The target is a DUF3630 family protein from Budviciaceae: MAKEIIVCGVSIKVKNSVSIYNQIASLNLDQSFSAIIDYLDEDLLQIEFNNGNIVDIGWYPSFDEQGAFIIHTISDNNWDQPHAKFTTRNSTDLITLLKQSITMASA

The starting binder is a nanobody (VHH): QLQLVESGGGLVQAGGSLRLSCTASGSTLGMGWFRQGPGKEREFVAYIVRLFGSRYYADSVKGRFTISRDNAKNTLYLQMNSLKSEDTAVYYCAALEVTDEQEVVWGKGTRVTVSS

In silico complex, binder last:
């Protein structure tokens, strides 16, 4: 069963999830980071898949206007050697990179 | 249906260079390279987002590998310089389709062997 999440106003299909933690849906990334800084912490999105893979988005450092989004794709709980790690401040890139990460992780 | 065809793999000595190519049969939202070394899981190498041309690299390849795209030929390139034995892997092209299904398409891979 596929679920849908909203990120930056874009609906994204998520296949094969067992849990979704989604705080990023409420963010308006058309605004400056200073305007939404109180919402920018390390726990913005986490998807756990049936196969044990994880896609995770956080903002690092938490509440720092000079921080950035980091997208991790993880298997076997191995955060030291992720399958992918993308660092970006570009919200349009965030959507494309998240779609790539979800599809890779859900396979 | 989007199809991806890789080429350019081969045998090269450490310190050498190779250029990989991947031709896509249609439009993509982003394209990239992943690799799978002997006894390892597939890992990210480099990615380019078409809309802004932003480029992303794995830490292990920064400064040595360059990803680029020729939009007229619908072809993705990976220039690999200063190759190391640890770069030995099958290199896969991946692309995110321009569809509501958000499907990633993978190529069949091209083998790179770096001899020491």

Both chains are numbered sequentially, without an antibody scheme. Every structure and binding outcome here is computed, not measured.

The site is a target helix, running through Thr92 to Met104, and the neighbouring strand from His83 to Thr88. Binder Phe44 pairs backbone to backbone with that strand, while Tyr47, Val49 and Tyr56, in and around CDR2, cover the region of target Phe86, Asp93 and Leu97. CDR3 lies further along the helix and reaches target Ile12 and Lys15. Each trial is judged against the incumbent, the best design so far.

## Trial 1: F52L/L96W

On this prediction, F52L/L96W would make binding much weaker. Binder Phe52 rests on target Thr92, and Leu96 on target Lys99. The variant cannot be placed reliably, so lost aromatic contact and crowding by tryptophan both remain possible causes.

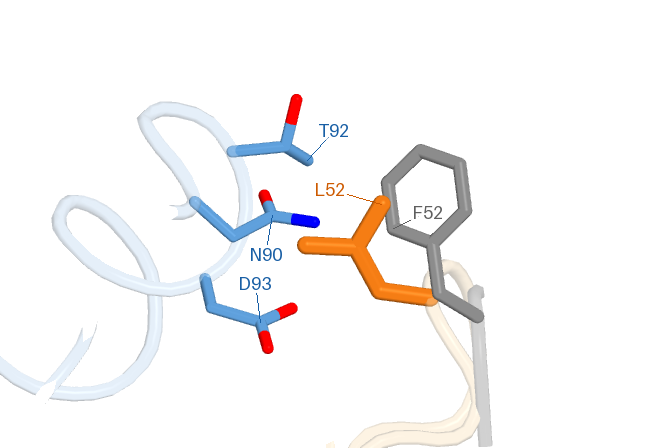
F52L is laid onto the earlier pose near target Asn90, Thr92 and Asp93, with the old side chain gray, the new one orange and target residues blue. Only one of the repeated predictions is pictured each time, with dashes for its possible hydrogen bonds; the discussion ignores those that don't recur across predictions.

## Trial 2: A94L

Variant A94L behaves in the model as a compromised binder. Ala94, at the base of CDR3, just grazes target Gln100. Leucine gives no dependable complex, perhaps because there is little room for it.

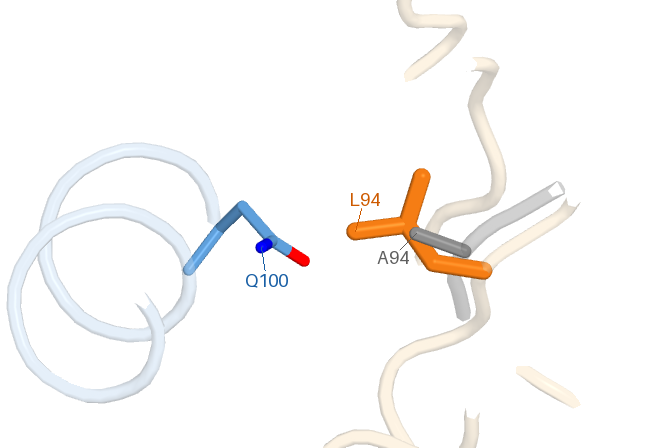
A94L is shown beside target Gln100.

## Trial 3: L29Y/V49Q

The L29Y/V49Q variant is predicted to bind far worse. Leu29 in CDR1 only brushes target Thr96, whereas binder Val49 sits against target Asp93, Thr96 and Leu97. A polar amide may suit that patch poorly, but the variant's pose is uncertain and the tyrosine could also be responsible.

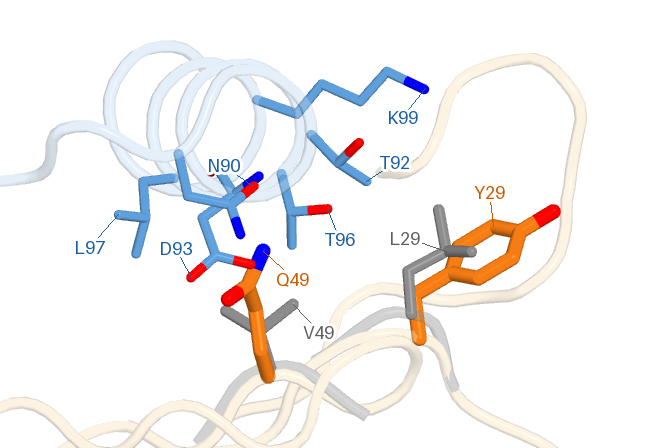
V49Q and L29Y are overlaid on the earlier pose near target Asp93, Thr96, Leu97 and Lys99.

## Trial 4: L29S

Assuming the binder acquires L29S, the complex is expected to be much less stable. No convincing pose remains, which the marginal contact with target Thr96 hardly explains. Leucine may instead support the shape of CDR1.

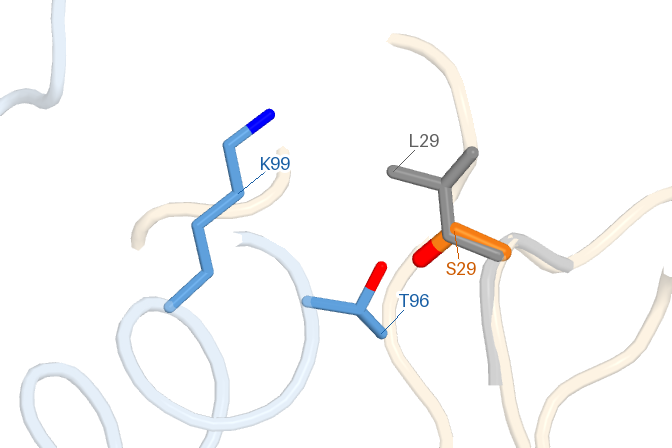
L29S is superimposed on the earlier pose beside target Thr96 and Lys99.

## Trial 5: Y47E

By this calculation, Y47E would weaken binding greatly. Binder Tyr47 lies against target Phe86, Leu97 and Gln100 and hydrogen-bonds to the glutamine. Glutamate removes the ring and would bring a charge to a hydrophobic patch, plausibly why the variant docks without confidence.

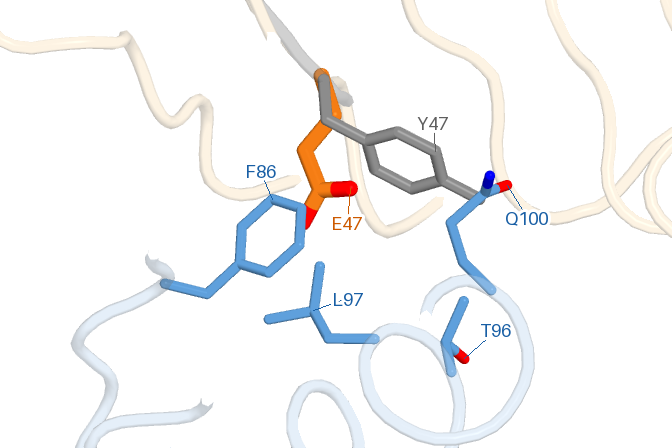
Y47E is laid onto the earlier pose near target Phe86, Leu97 and Gln100.

## Trial 6: Y47D/Y56F

Variant Y47D/Y56F is modelled as a severely compromised binder, with no trustworthy pose. Aspartate replaces the ring facing target Phe86 and Leu97. Binder Tyr56 also loses the hydroxyl suited to its hydrogen bonds with target Thr88 and Asp93. The costs cannot be separated.

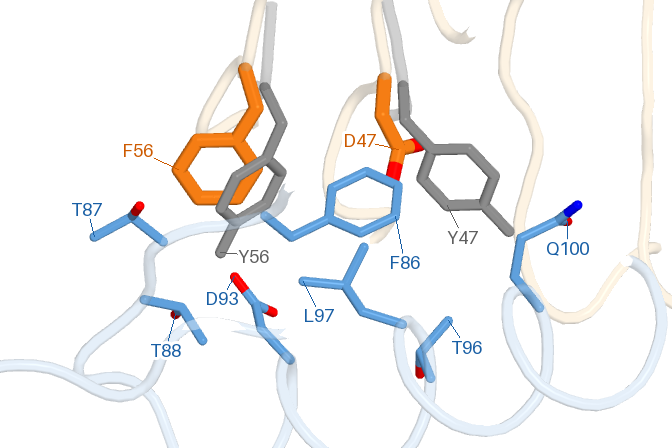
Y56F and Y47D are overlaid on the earlier pose near target Phe86, Thr88, Asp93, Leu97 and Gln100.

## Trial 7: L29N/E101W

The L29N/E101W variant is computed to bind far worse, and its placement is unclear. Binder Leu29 and Glu101 only skim target Thr96 and Lys13, respectively. Given L29S, losing leucine might suffice, although tryptophan may contribute.

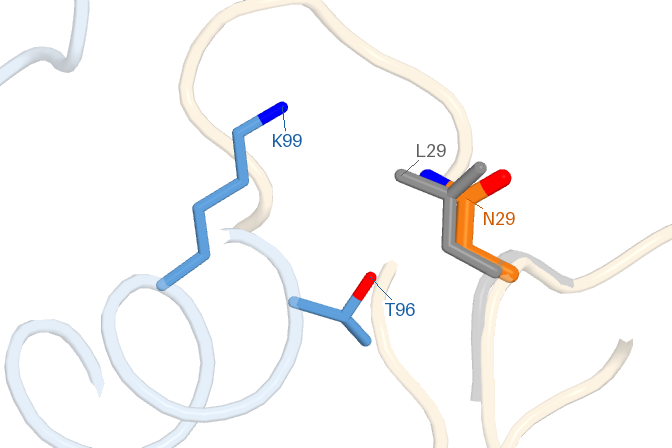
L29N is superimposed on the earlier pose near target Thr96 and Lys99.

## Trial 8: L96D/V104H

With L96D/V104H, the predicted complex is much less stable. In CDR3, Leu96 meets target Lys99, and Val104 meets target Gln100 and Thr103. Aspartate could in principle pair with the lysine, yet no credible arrangement emerges, suggesting that nonpolar contact matters at one or both positions.

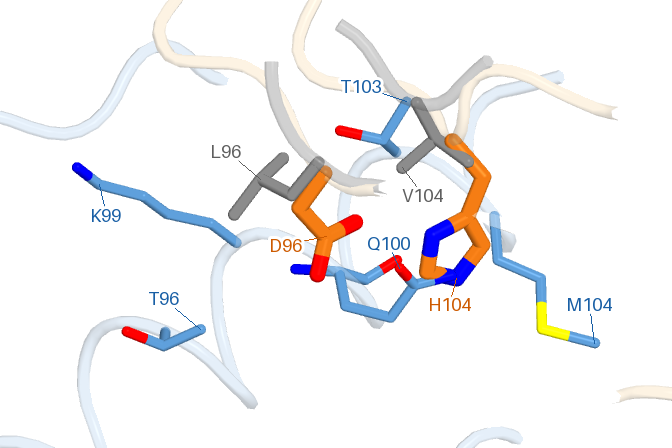
V104H and L96D are laid onto the earlier pose near target Lys99, Gln100 and Thr103.

## Trial 9: V49D/E101A

On this prediction, V49D/E101A would weaken binding sharply, leaving the pose unresolved. Replacing binder Val49 with aspartate would put a carboxylate beside target Asp93 and Leu97, inviting repulsion and a desolvation penalty. Losing binder Glu101 near target Lys13 may count too.

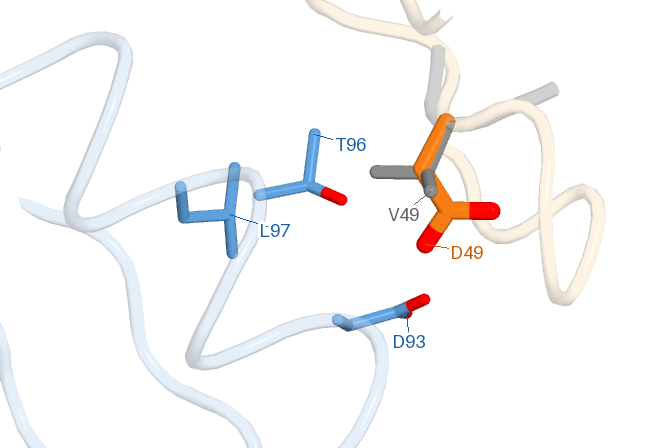
V49D is overlaid on the earlier pose by target Asp93, Thr96 and Leu97.

## Trial 10: L29F

Variant L29F comes out of the calculation as a much poorer binder, without a reliable pose. Phenylalanine keeps a hydrophobic group where leucine brushes target Thr96, so hydrophobicity alone seems insufficient. Together with L29S, this suggests that leucine's size and shape matter.

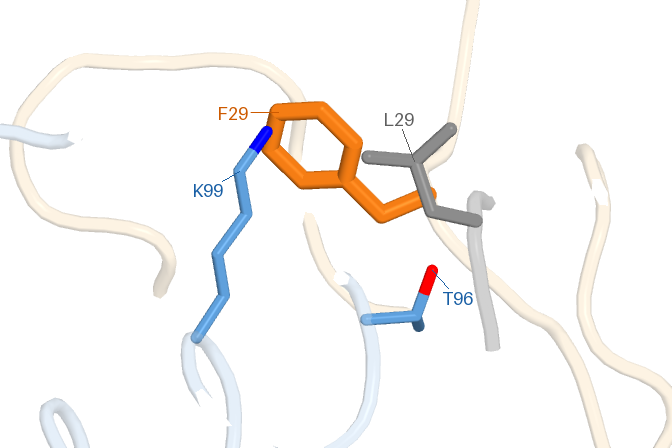
L29F is shown with target Thr96 and Lys99.

## Trial 11: Y47F

The Y47F variant is expected to bind worse. Its docking is uncertain, but phenylalanine keeps the ring while being unable to supply the hydroxyl for a bond to target Gln100. The loss is milder than with Y47E, implying that ring and hydroxyl both contribute.

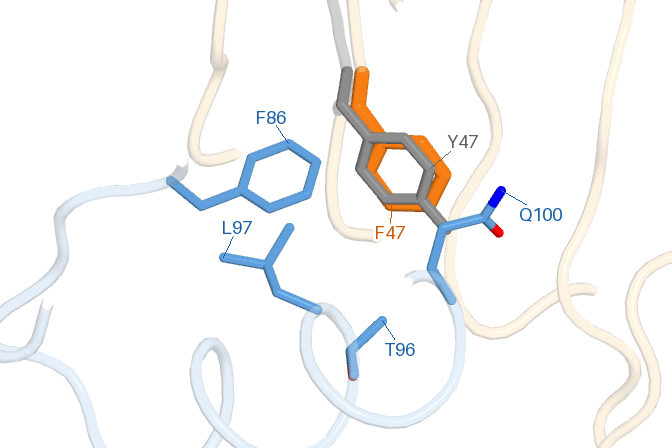
Y47F appears with target Phe86, Leu97 and Gln100.

## Trial 12: L96D/V104E

If the binder takes L96D/V104E, the modelled complex becomes far less stable and poorly defined. Acids replace the aliphatic side chains facing target Lys99, Gln100 and Thr103. Because trial 8 shares L96D, that mutation could account for both results.

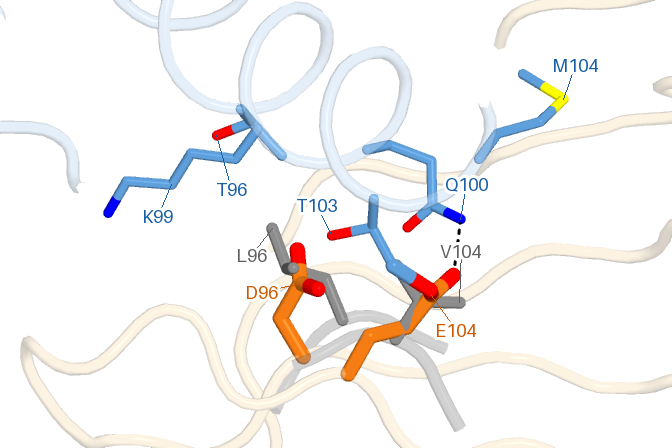
V104E and L96D are shown near target Lys99, Gln100 and Thr103.

## Trial 13: T28A/L51A

On this prediction, T28A/L51A would make binding much stronger, and the variant replaces the starting design as incumbent. Binder position 28 has no persistent target contact before or after, and position 51 grazes target Thr92 either way.

The gains lie elsewhere: binder Tyr56 now also meets target Thr87, and binder Asp59 forms a salt bridge with target Lys85. Smaller side chains in CDR1 and CDR2 may let the nanobody settle against the strand, though neither mutation can be credited alone.

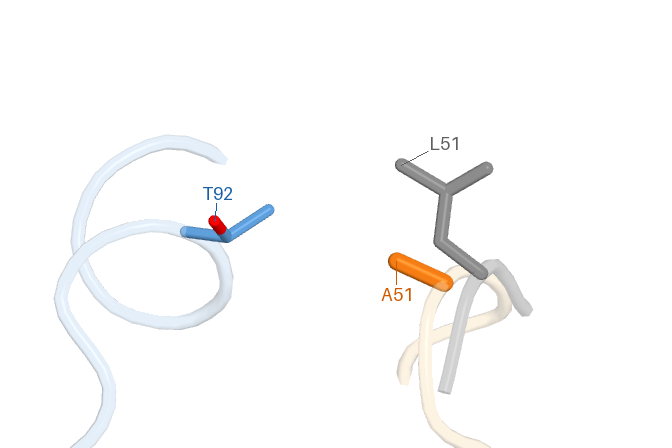
L51A is shown beside target Thr92.

## Trial 14: E101W/Q102W

Variant E101W/Q102W behaves in the model as a weaker binder than the new incumbent. Binder Glu101, by now salt-bridged to target Lys13, gives way to a tryptophan lying against Lys13 and Lys15. Binder Trp102 retains glutamine's packing and the backbone bond to target Thr103, but loses the hydrogen bond to the Lys13 backbone. Aromatic surface apparently does not repay the lost polar interactions.

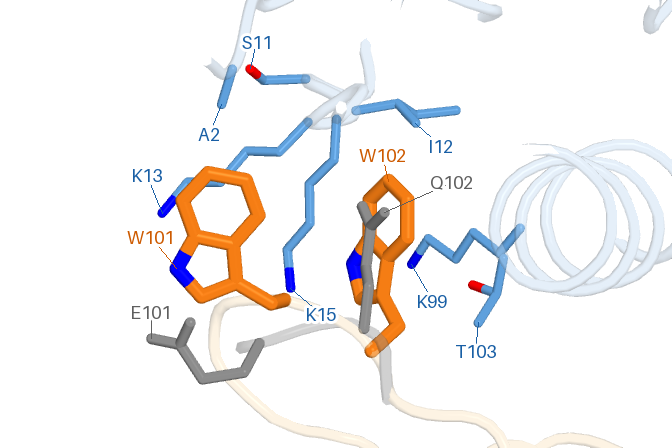
Q102W and E101W appear with target Ile12, Lys13, Lys15, Lys99 and Thr103.

## Trial 15: S54R

The S54R variant is predicted to bind far worse. Ser54 in CDR2 hydrogen-bonds to target Asp93. Arginine offers a complementary charge but yields no dependable pose, probably because it is too long for the space serine occupies.

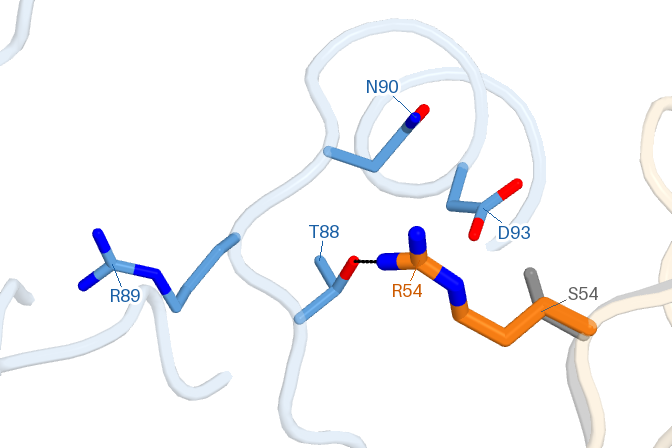
S54R is shown near target Thr88, Arg89, Asn90 and Asp93.

## Trial 16: D100I/V104Y

Assuming the binder acquires D100I/V104Y, the computed complex is much less stable, with no clear geometry. Binder Asp100 only grazes target Lys13, while Val104 rests on the target helix at Gln100 and Thr103. Tyrosine may crowd the helix, but Val104 is never mutated alone.

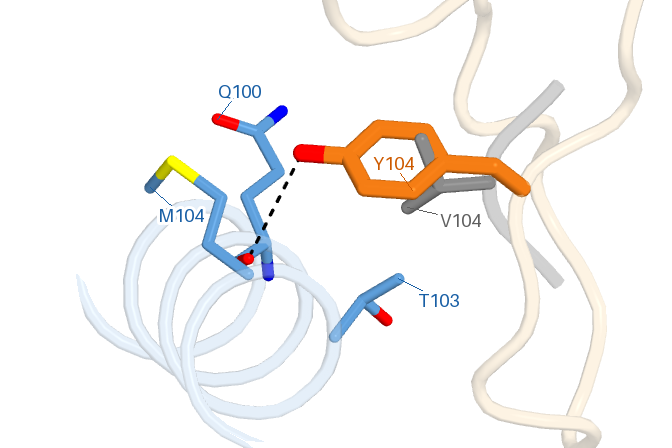
V104Y appears beside target Gln100, Thr103 and Met104.

## Trial 17: R50I/E97L

By this calculation, R50I/E97L would strengthen binding, and both mutations join the incumbent. Neither binder position, in CDR2 and CDR3 respectively, holds a lasting target contact before or after. Binder Glu103 even loses its salt bridge to target Lys15, and Val104 its contact with target Gln100. The contacts do not explain the gain; an effect on loop conformation is one possibility.

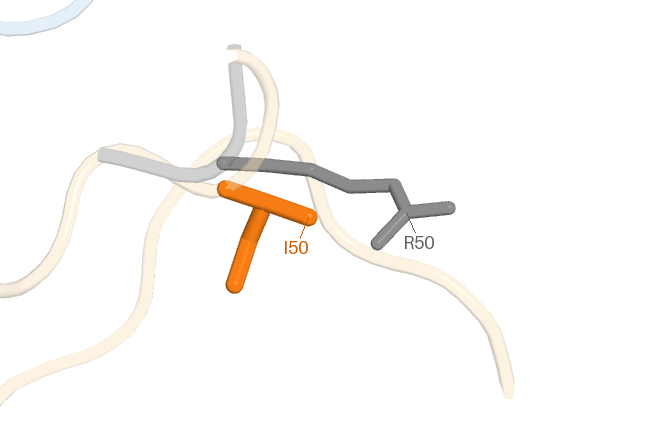
R50I is shown with no target residue close enough to draw.

## Trial 18: F52Q

Variant F52Q is modelled as an improved binder and is kept. Binder Phe52 contacts target Thr92, whereas glutamine lies against both Thr92 and Asp93. A flexible amide may suit this polar end of the helix better than a phenyl ring, although no new hydrogen bond appears.

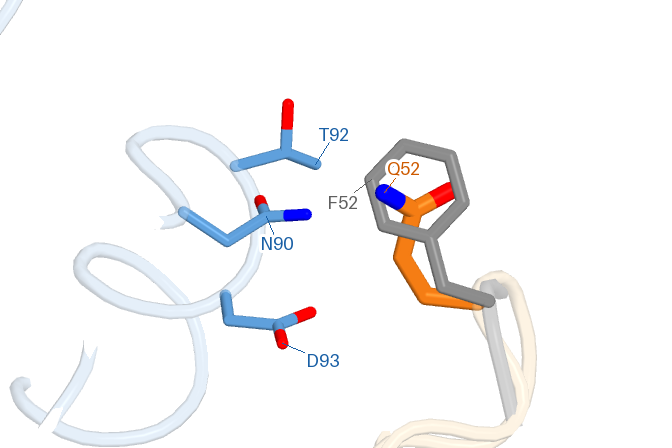
F52Q is shown with target Asn90, Thr92 and Asp93.

## The final design

The best design carries T28A/R50I/L51A/F52Q/E97L and is predicted to bind far better than the start: QLQLVESGGGLVQAGGSLRLSCTASGSALGMGWFRQGPGKEREFVAYIVIAQGSRYYADSVKGRFTISRDNAKNTLYLQMNSLKSEDTAVYYCAALLVTDEQEVVWGKGTRVTVSS

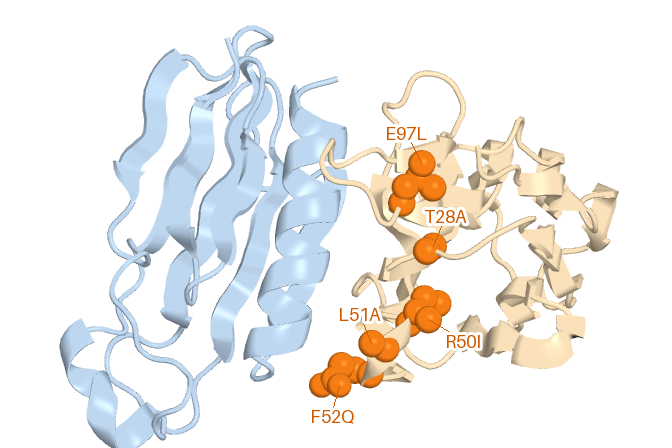
The final complex has the target in pale blue and the binder in pale orange, with side chains that differ from the start as orange spheres.

## What this target wants

The predictions favor a hydrophobic centre with well-placed hydroxyls. Binder Tyr47 and Tyr56 cover target Phe86 and Leu97, with Val49 alongside on the helix. Tyr47 hydrogen-bonds to target Gln100, Tyr56 to target Thr88 and Asp93, and the small Ser54 to Asp93. The evidence is most direct for Tyr47 and Ser54, each mutated alone.

Around that centre, the models favor polar complementarity: binder Gln52 by target Thr92 and Asp93, Asp59 with target Lys85, Glu101 with target Lys13 and Lys15, and Gln102 bonded to the Lys13 backbone. Binder Phe44 keeps its strand pairing, and aliphatic Leu96 and Val104 stay against the helix. Away from the main contacts, the predictions prefer a binder with Leu29, a small Ala94, and the pairs Ala28/Ala51 and Ile50/Leu97.

They disfavor an acid at binder position 47 and arginine at 54. On the less direct evidence of paired mutations, they also argue against polar residues at 49, charge or bulk at 96 and 104, and tryptophans at 101 and 102.